# A nanobody against a Bacteroidota acyl carrier protein phosphodiesterase

The starting nanobody sat against a largely helical stretch of its target, an acyl carrier protein phosphodiesterase from Bacteroidota. All structures and binding outcomes described here came from computational prediction, not experiment.

Target sequence: MQPYLRVWLFFVAIAIYKTYLCFFTEKRTRMNFLAHAYLSFGDPDVLMGNMIADLVKGKQIELYPEAVQRGIHIHRQIDAFTDNHPVTHETAEVFRTSAGKYAGAFLDVAYDHFLALDELNIPKGGWHAFSERSYNQIEQYGDIFPEKFLSMFMYMRSEDWFYNYRYGWMIERSFERLKNRASYLDDDAPVFEEFEQHYKTIESGYNVFFPELKAHIREISQTR

Starting nanobody: QVQLVESGGGLVQAGGSLRLSCAASGSILSNSIAGWYRQAPGKQRELVAAINRAGLTSYADSVKGRFTISRDNAKNTVYLQMNSLKPGDTAVYYCNLFSRSRGGGGNYWGQGTQVTVSS

The predicted pose of the binder on its target:
């Protein structure tokens, strides 16, 4: 075999393999459950749709009640607004070196941390009551849980995600879970260290971004 | 007051079987999602198996095909059948019920039962 041909075939095979992996690992690894729950604005059907939307693909949406389908659509509007927002693009750079294309997913978790601490957006009865009310509402839809949602909900409830996102240890745990789901991310990627180092920068981004997101989703929720 | 009492743990050789039981005081199981968690020394507590009110089940990848969760609402009891046990299954096993009762719901934990799998 000619040496040049063997080297060329090797590089072509690597390029094909990387393209194949990108195609099969192109998925959203979102973990911003608190923001989606909060932006359901007290509607249990919208809440359920918001919680499961990443697990519902293509025509599977037709299997759900129309009110839950609306929640799935609202979830996707939240994600689209977030992904296209200039502040999100700028703030996600904090994670770009350590997380590459996954930087937005880590930023979403970081935003839930600041939402849990946000004194201007305290829900009726406080964050503890909001969390318990939300878990109780989600549980009522147990007959329509997607296959993977039951285990996720068990962790969400037992670890009290909605309330505990206020604590750094929960954010660190959430980052570790995201790293485990990210196909090209090293277990040693220093995403939590970057979160801590850039805490005030991320907080400033949240303070600009979240009011705009809330206003946008509230408007969409009212225009039916 | 709801109490959860686990039983059926113990020492077993690798390849063996155990059946854990979780008896709930009061008649709350029919309104509950149930789960079994385990925690090995130096590790975080992990969900092993769950069953909701509709009978949907979920399992950790490490136990799929070996463990089976079930419930008997008439006896107010949740079971975990553990087959083909491995030393890596050694842990304290905890029963958990999440019950939708009155307003806030209840999240209940048992005291745990030790499972030790010897090689």
């Amino acid at each position: 075999m000619q040496p040049y041909l063997r080297v060329w075939l090797f590089f072509v095979a690597i390029a094909i393999y990387k393209t194949y992996l990108c195609f099969f690992t192109e998925k959203r690894t979102r973990m911003n459950f608190l923001a989606h729950a909060y932006l359901s604005f007290g509607d249990p059907d919208v809440l359920m749709g918001n919680m499961i939307a990443d697990l519902v693909k293509g025509k599977q949406i037709e299997l759900y009640p129309e009110a839950v389908q609306r929640g799935i659509h609202i979830h996707r509007q939240i994600d689209a607004f977030t992904d296209n927002h200039p502040v999100t693009h700028e703030t996600a750079e904090v994670f770009r070196t350590s997380a590459g294309k996954y930087a937005g997913a880590f930023l979403d978790v970081a935003y839930d941390h600041f939402l849990a601490l946000d004194e201007l957006n305290i829900p009726k009865g406080g964050w503890h009551a909001f969390s318990e009310r939300s878990y109780n509402q989600i549980e009522q839809y147990g007959d329509i849980f997607p296959e993977k949602f039951l285990s996720m909900f068990m962790y969400m409830r037992s670890e009290d995600w909605f309330y505990n996102y206020r604590y750094g240890w929960m954010i660190e745990r959430s980052f570790e879970r995201l790293k485990n789901r990210a196909s090209y991310l090293d277990d040693d990627a220093p995403v939590f260290e970057e979160f801590e180092q850039h805490y005030k920068t991320i907080e400033s981004g949240y303070n600009v971004f979240f009011p705009e997101l809330k206003a946008h989703i509230r408007e969409i929720s009212q225009t039916r | 007051q709801v109490q959860l009492v686990e039983s059926g743990g113990g020492l077993v050789q690798a390849g063996g079987s155990l059946r854990l039981s979780c008896a709930a005081s009061g008649s709350i199981l029919s309104n509950s999602i149930a789960g079994w968690y385990r925690q090995a020394p130096g590790k975080q507590r992990e969900l092993v198996a769950a069953i909701n009110r509709a009978g949907l089940t979920s399992y950790a990848d490490s136990v799929k095909g070996r463990f089976t969760i079930s419930r008997d609402n008439a006896k107010n009891t949740v079971y975990l059948q553990m087959n083909s046990l491995k030393p890596g299954d050694t842990a304290v096993y905890y029963c958990n019920l999440f019950s939708r009762s009155r307003g806030g719901g209840g999240n209940y934990w048992g005291q745990g039962t030790q499972v030790t799998v010897s090689s």

Residues are numbered sequentially along each chain, not by an antibody scheme, so every number above 119 belongs to the target.

Binder I33, L47, A50, L56 and S58 covered a mostly hydrophobic patch spanning target L150 to Y155. Framework Y37 hydrogen-bonded to target S158 and the backbone of M154, while W109 rested on S158. In CDR2, N52 hydrogen-bonded to the backbone of target G142, and R53 formed a salt bridge with E139, which F98 and R100 of CDR3 also touched. This design was the first lead, and each mutant was built on and compared with the current lead.

## The rim of the interface

The S58T and G103A mutant was predicted to bind about as tightly as the current lead. T58 kept serine's contact with target L150 and added S151, while neither glycine nor alanine at 103 touched the target steadily. Neither change was kept.

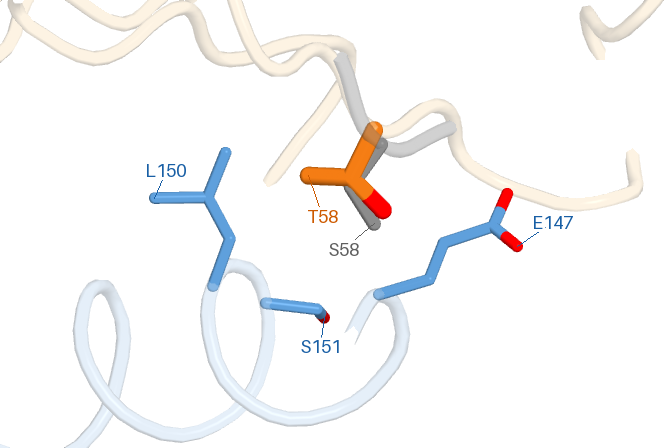
S58T near target E147, L150 and S151, with the old side chain gray, the new one orange and target residues blue. Each close-up shows one of several predicted models, with close polar atoms joined by dashes; a bond that most other predictions lack is treated as absent in the text.

A54V left predicted binding essentially unchanged and was set aside. Valine lay against target D143 just as alanine had, so its extra methyl groups apparently found nothing useful to cover.

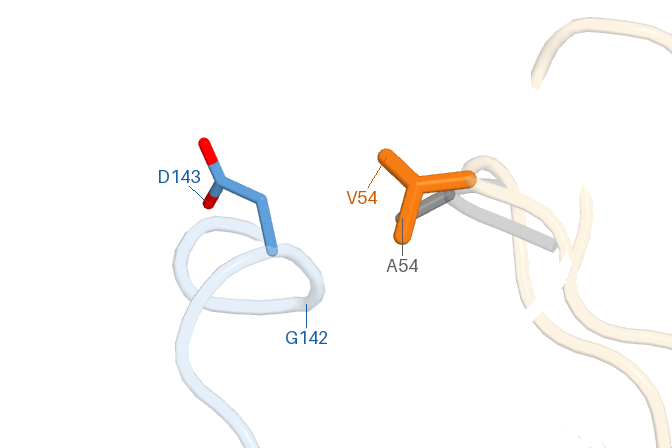
A54V beside target G142 and D143.

With R100H, predicted binding again held level. Histidine retained arginine's contact with target E139, touched N136 and hydrogen-bonded to Q140, although binder Y37 stopped packing against S158. A different polar side chain seemed acceptable here, but the lead stayed the same.

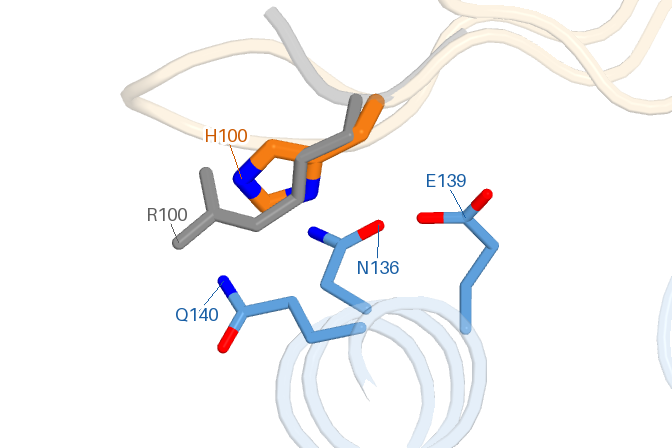
R100H with target N136, E139 and Q140.

## CDR1 and CDR2 over the hydrophobic patch

The mutant combining I33E and L56A was predicted to bind far more weakly. I33 had touched target E139, F153 and M154, and L56 had covered L150, but the mutant could not be placed reliably on the target. A carboxylate between an acid and nonpolar groups could be costly, as could uncovering L150, and the two effects could not be separated.

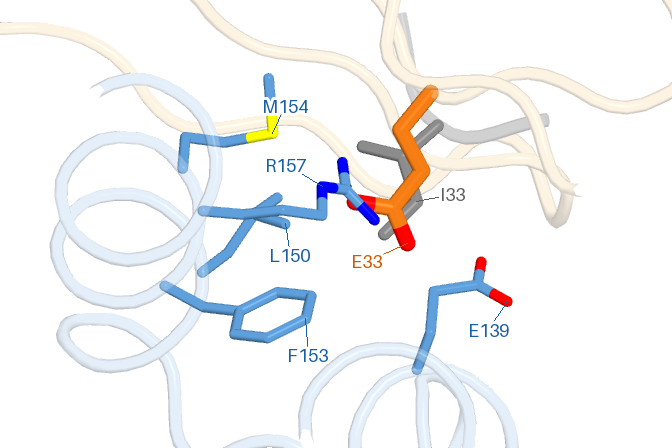
I33E amid target E139, L150, F153, M154 and R157.

Pairing I33V with I51A made no appreciable difference to predicted binding. Valine kept target E139 and M154 but fell short of F153, and position 51 only grazed L150 before and after. Binder Y37 and N52 also lost packing against M154 and L150, respectively. The smaller nonpolar residues were tolerated but not adopted.

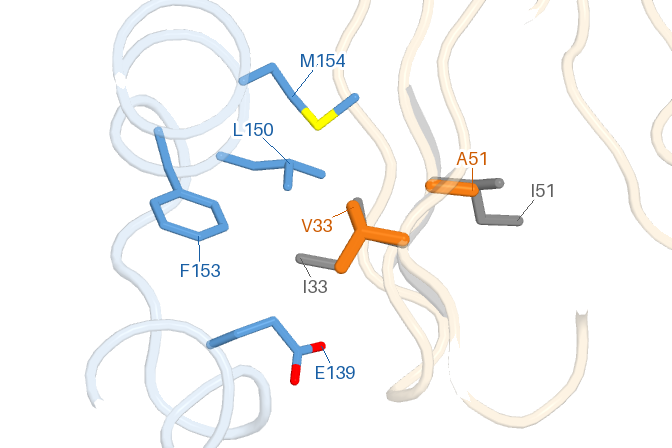
I33V and I51A with target E139, L150, F153 and M154.

N52M was predicted to bind much more weakly. Methionine lay against target F145 and L150, but its side chain could not reproduce asparagine's hydrogen bond to the G142 backbone. Binder Y37 lost packing against M154 and S158, and A54 left D143. The new nonpolar contact seemed a poor trade for a short polar anchor.

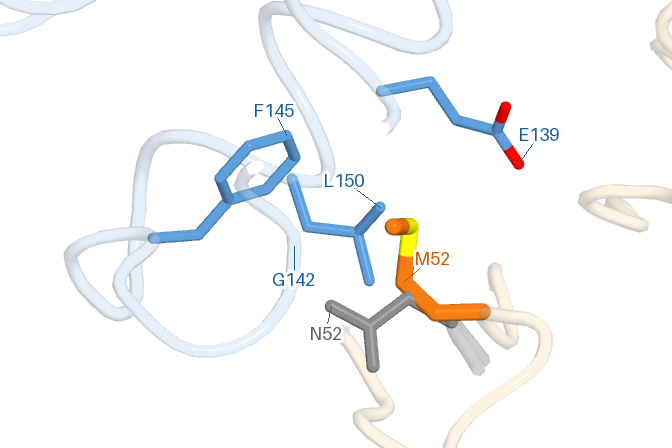
N52M near target E139, G142, F145 and L150.

For L56E with N96S, the prediction was weaker binding. Where leucine had covered target L150, glutamate only brushed it and F145, and position 96 remained at the fringe of M154. Binder R53 gained a salt bridge to D143, but Y37 lost its hydrogen bond to S158. Losing hydrophobic cover was a plausible cause, though N96S may have contributed.

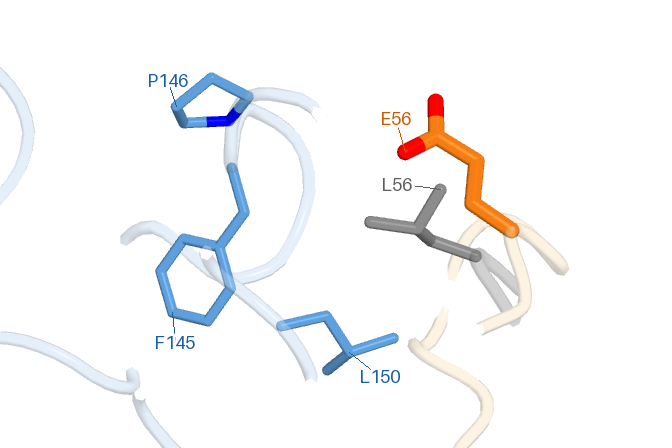
L56E beside target F145, P146 and L150.

G35L alone gave a design predicted to bind far more weakly. Glycine had sat just within reach of target M154, and with leucine no dependable binding arrangement emerged. There was probably too little room for a bulky side chain.

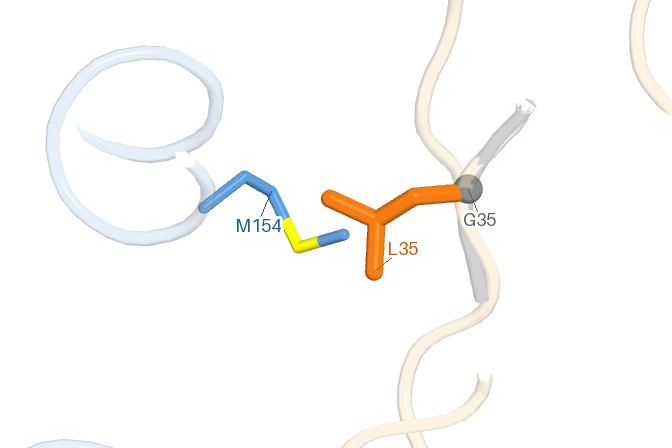
G35L near target M154, with the mutant laid onto the earlier design's pose.

Together, R53I and S58N were also predicted to bind much more weakly. Isoleucine gave up arginine's salt bridge to target E139 and found no stable partner, while N58 touched S151 instead of L150. Either the lost charge pair or the shift away from L150 could have been responsible.

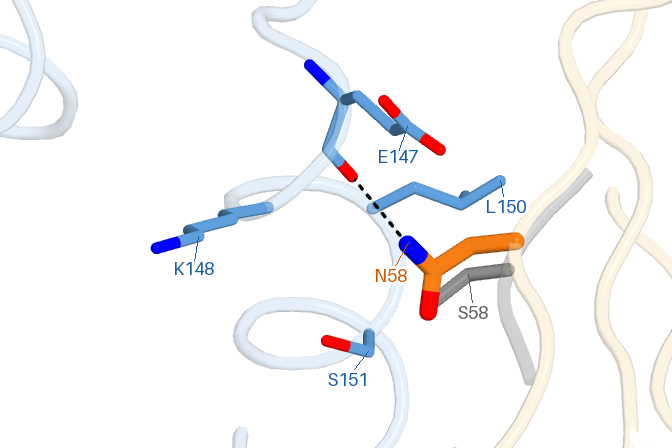
S58N with target E147, K148, L150 and S151.

The I33L mutant was on a par with the current lead in predicted binding and was not kept. Leucine held target F153 and M154 but released E139. Binder N52 lost contact with L150, and F98 with Y135 and F153. Like the valine mutant, it suggested some freedom of shape among nonpolar residues at 33.

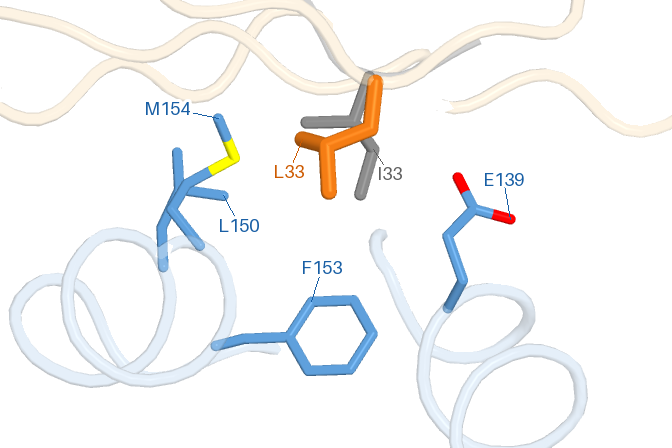
I33L among target E139, L150, F153 and M154.

I51F with N52S was predicted to bind more weakly. Phenylalanine, like isoleucine, scarcely reached target L150. Serine still touched L150 but lacked the hydrogen bond to G142, while binder R53 gained one to the Q140 backbone. Both replacements of N52 had thus lost the same bond, pointing to its value, although I51F could have shared the blame here.

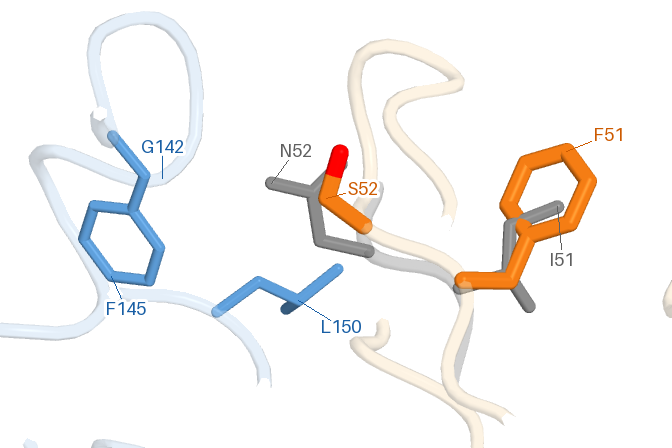
N52S and I51F near target G142, F145 and L150.

## The base of CDR1 and the CDR3 loop

A34V was predicted to bind more tightly and became the current lead. Valine had no more contact with target M154 than alanine's glancing one, but neighboring I33 gained packing against F145 and L150 and a backbone hydrogen bond to E139. Binder R53 lost its salt bridge, F98 left E139 and N52 left L150. The benefit was probably indirect, with the larger side chain adjusting how CDR1 presented I33.

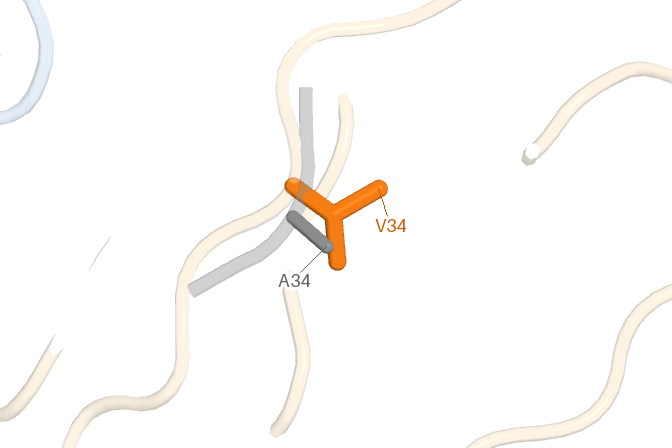
A34V, with no target residue close enough to be drawn.

On this new lead, R100L was predicted to bind far more weakly. Arginine had touched target N136, and leucine touched both N136 and E139. Binder I33, however, lost F145, L150 and a backbone hydrogen bond to R157. Unlike arginine or the histidine tolerated earlier, leucine offered no polar group to these polar neighbors, which may have unsettled the fit.

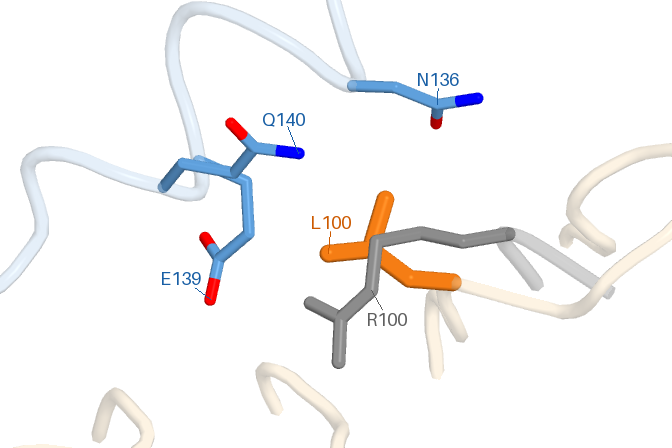
R100L beside target N136, E139 and Q140.

Combining A54V with R100L likewise gave much weaker predicted binding. Position 54 stayed on target D143, L100 again added E139 to N136, and binder I33 lost F145, L150 and its backbone bond to E139. Since R100L alone had been similarly damaging, it was the likely cause.

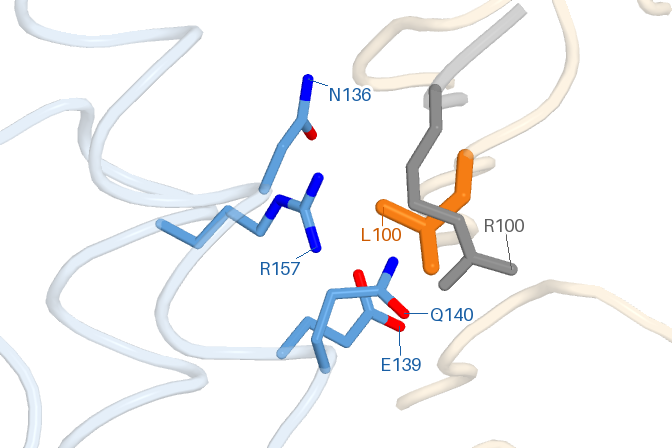
R100L in the double mutant, with target N136, E139, Q140 and R157.

The N96D mutant was predicted to bind far more weakly. In the current lead, N96 hydrogen-bonded to target R157. Aspartate formed no salt bridge there and merely skimmed S158. Binder Y37 and N107 lost hydrogen bonds to S158 and the R157 backbone, and F98 left E132, although R53 gained a bond to the Q140 backbone. An unpaired charge may have disturbed this polar network.

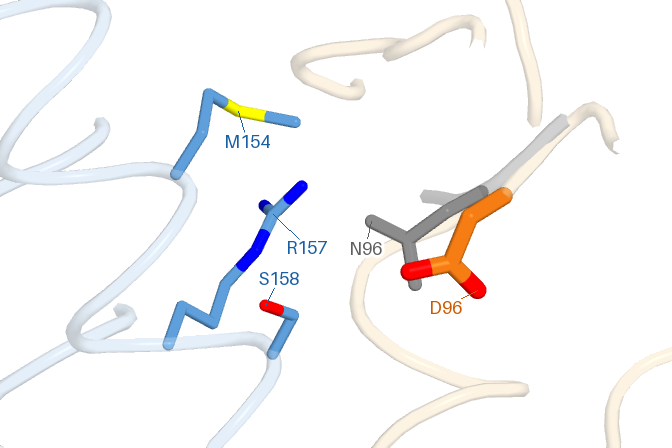
N96D near target M154, R157 and S158.

F98N with N107S was predicted to bind more tightly, and both changes were carried forward. F98 had lain against target E132, Y135, N136 and R157, whereas asparagine only grazed E139, M154 and R157. S107 rested on R157, giving up N107's hydrogen bond to that residue's backbone and its contact with S158.

Binder I33 lost L150, M154 and its backbone bond to E139, but R53 regained the E139 salt bridge, bonded to the E139 backbone and touched D143. Smaller CDR3 side chains may have let CDR2 settle against these acids, though neither change could be credited alone.

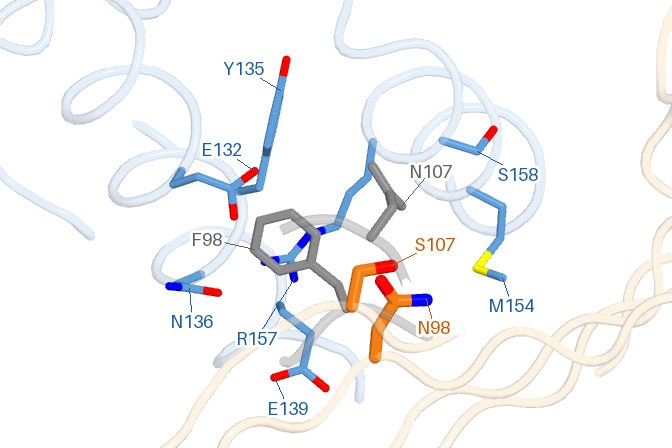
F98N and N107S with target E132, Y135, N136, E139, M154, R157 and S158.

N96M was predicted to bind about as tightly as the current lead and was not retained. Asparagine by now only brushed target M154, while methionine packed against M154 and S158. The added contact brought no evident benefit, but an uncharged replacement was tolerated in this background.

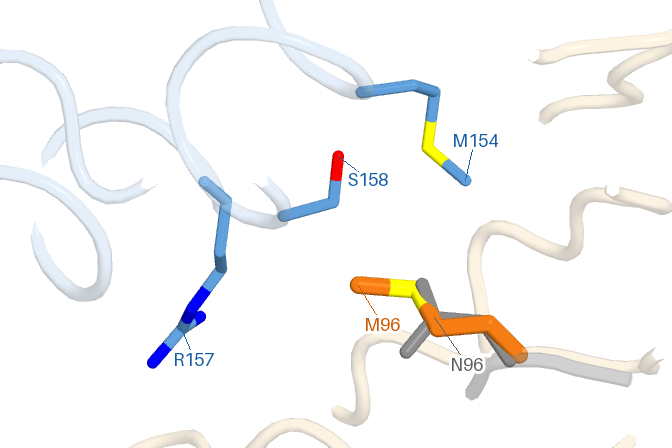
N96M with target M154, R157 and S158.

## What the target favors

The best design carried A34V, F98N and N107S. It was predicted to bind far more tightly than the starting nanobody, with a confidently modelled interface.

Final nanobody: QVQLVESGGGLVQAGGSLRLSCAASGSILSNSIVGWYRQAPGKQRELVAAINRAGLTSYADSVKGRFTISRDNAKNTVYLQMNSLKPGDTAVYYCNLNSRSRGGGGSYWGQGTQVTVSS

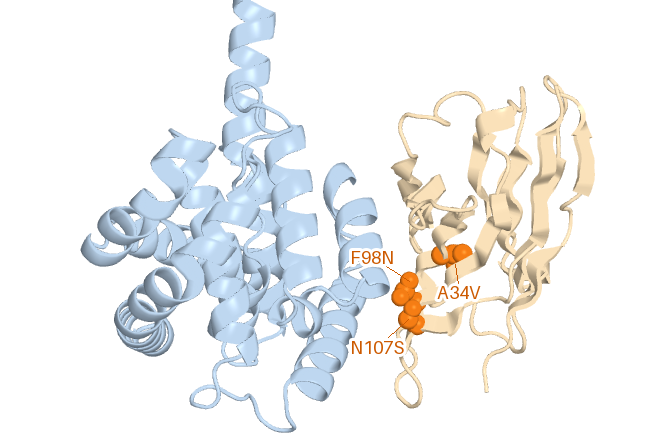
The whole final complex, with the target pale blue, the binder pale orange and side chains that differ from the start shown as orange spheres.

The predictions favor nonpolar cover over the target's hydrophobic patch. In the final design, binder I33 met E139, F145 and F153, A50 and L56 covered L150, and L47 lay across S151, M154 and Y155. Framework Y37 and W109 held the S158 end, though they, L47 and A50 were never varied. Valine at 34 appears to support this fit indirectly.

Around the patch, the predictions favor asparagine at binder 52 for the target G142 backbone, arginine at 53 for E139 and D143, serine or threonine at 58, and a polar residue at 100 near N136 and Q140. The smaller N98 and S107 are favored as a pair.

They argue against bulk at binder 35, methionine at 52, leucine at 100 and aspartate at 96. Glutamate at 33 or 56 also looks unfavorable, though each was tried only alongside another change. Extra contact at 54, 58 or 96 is not by itself expected to tighten binding.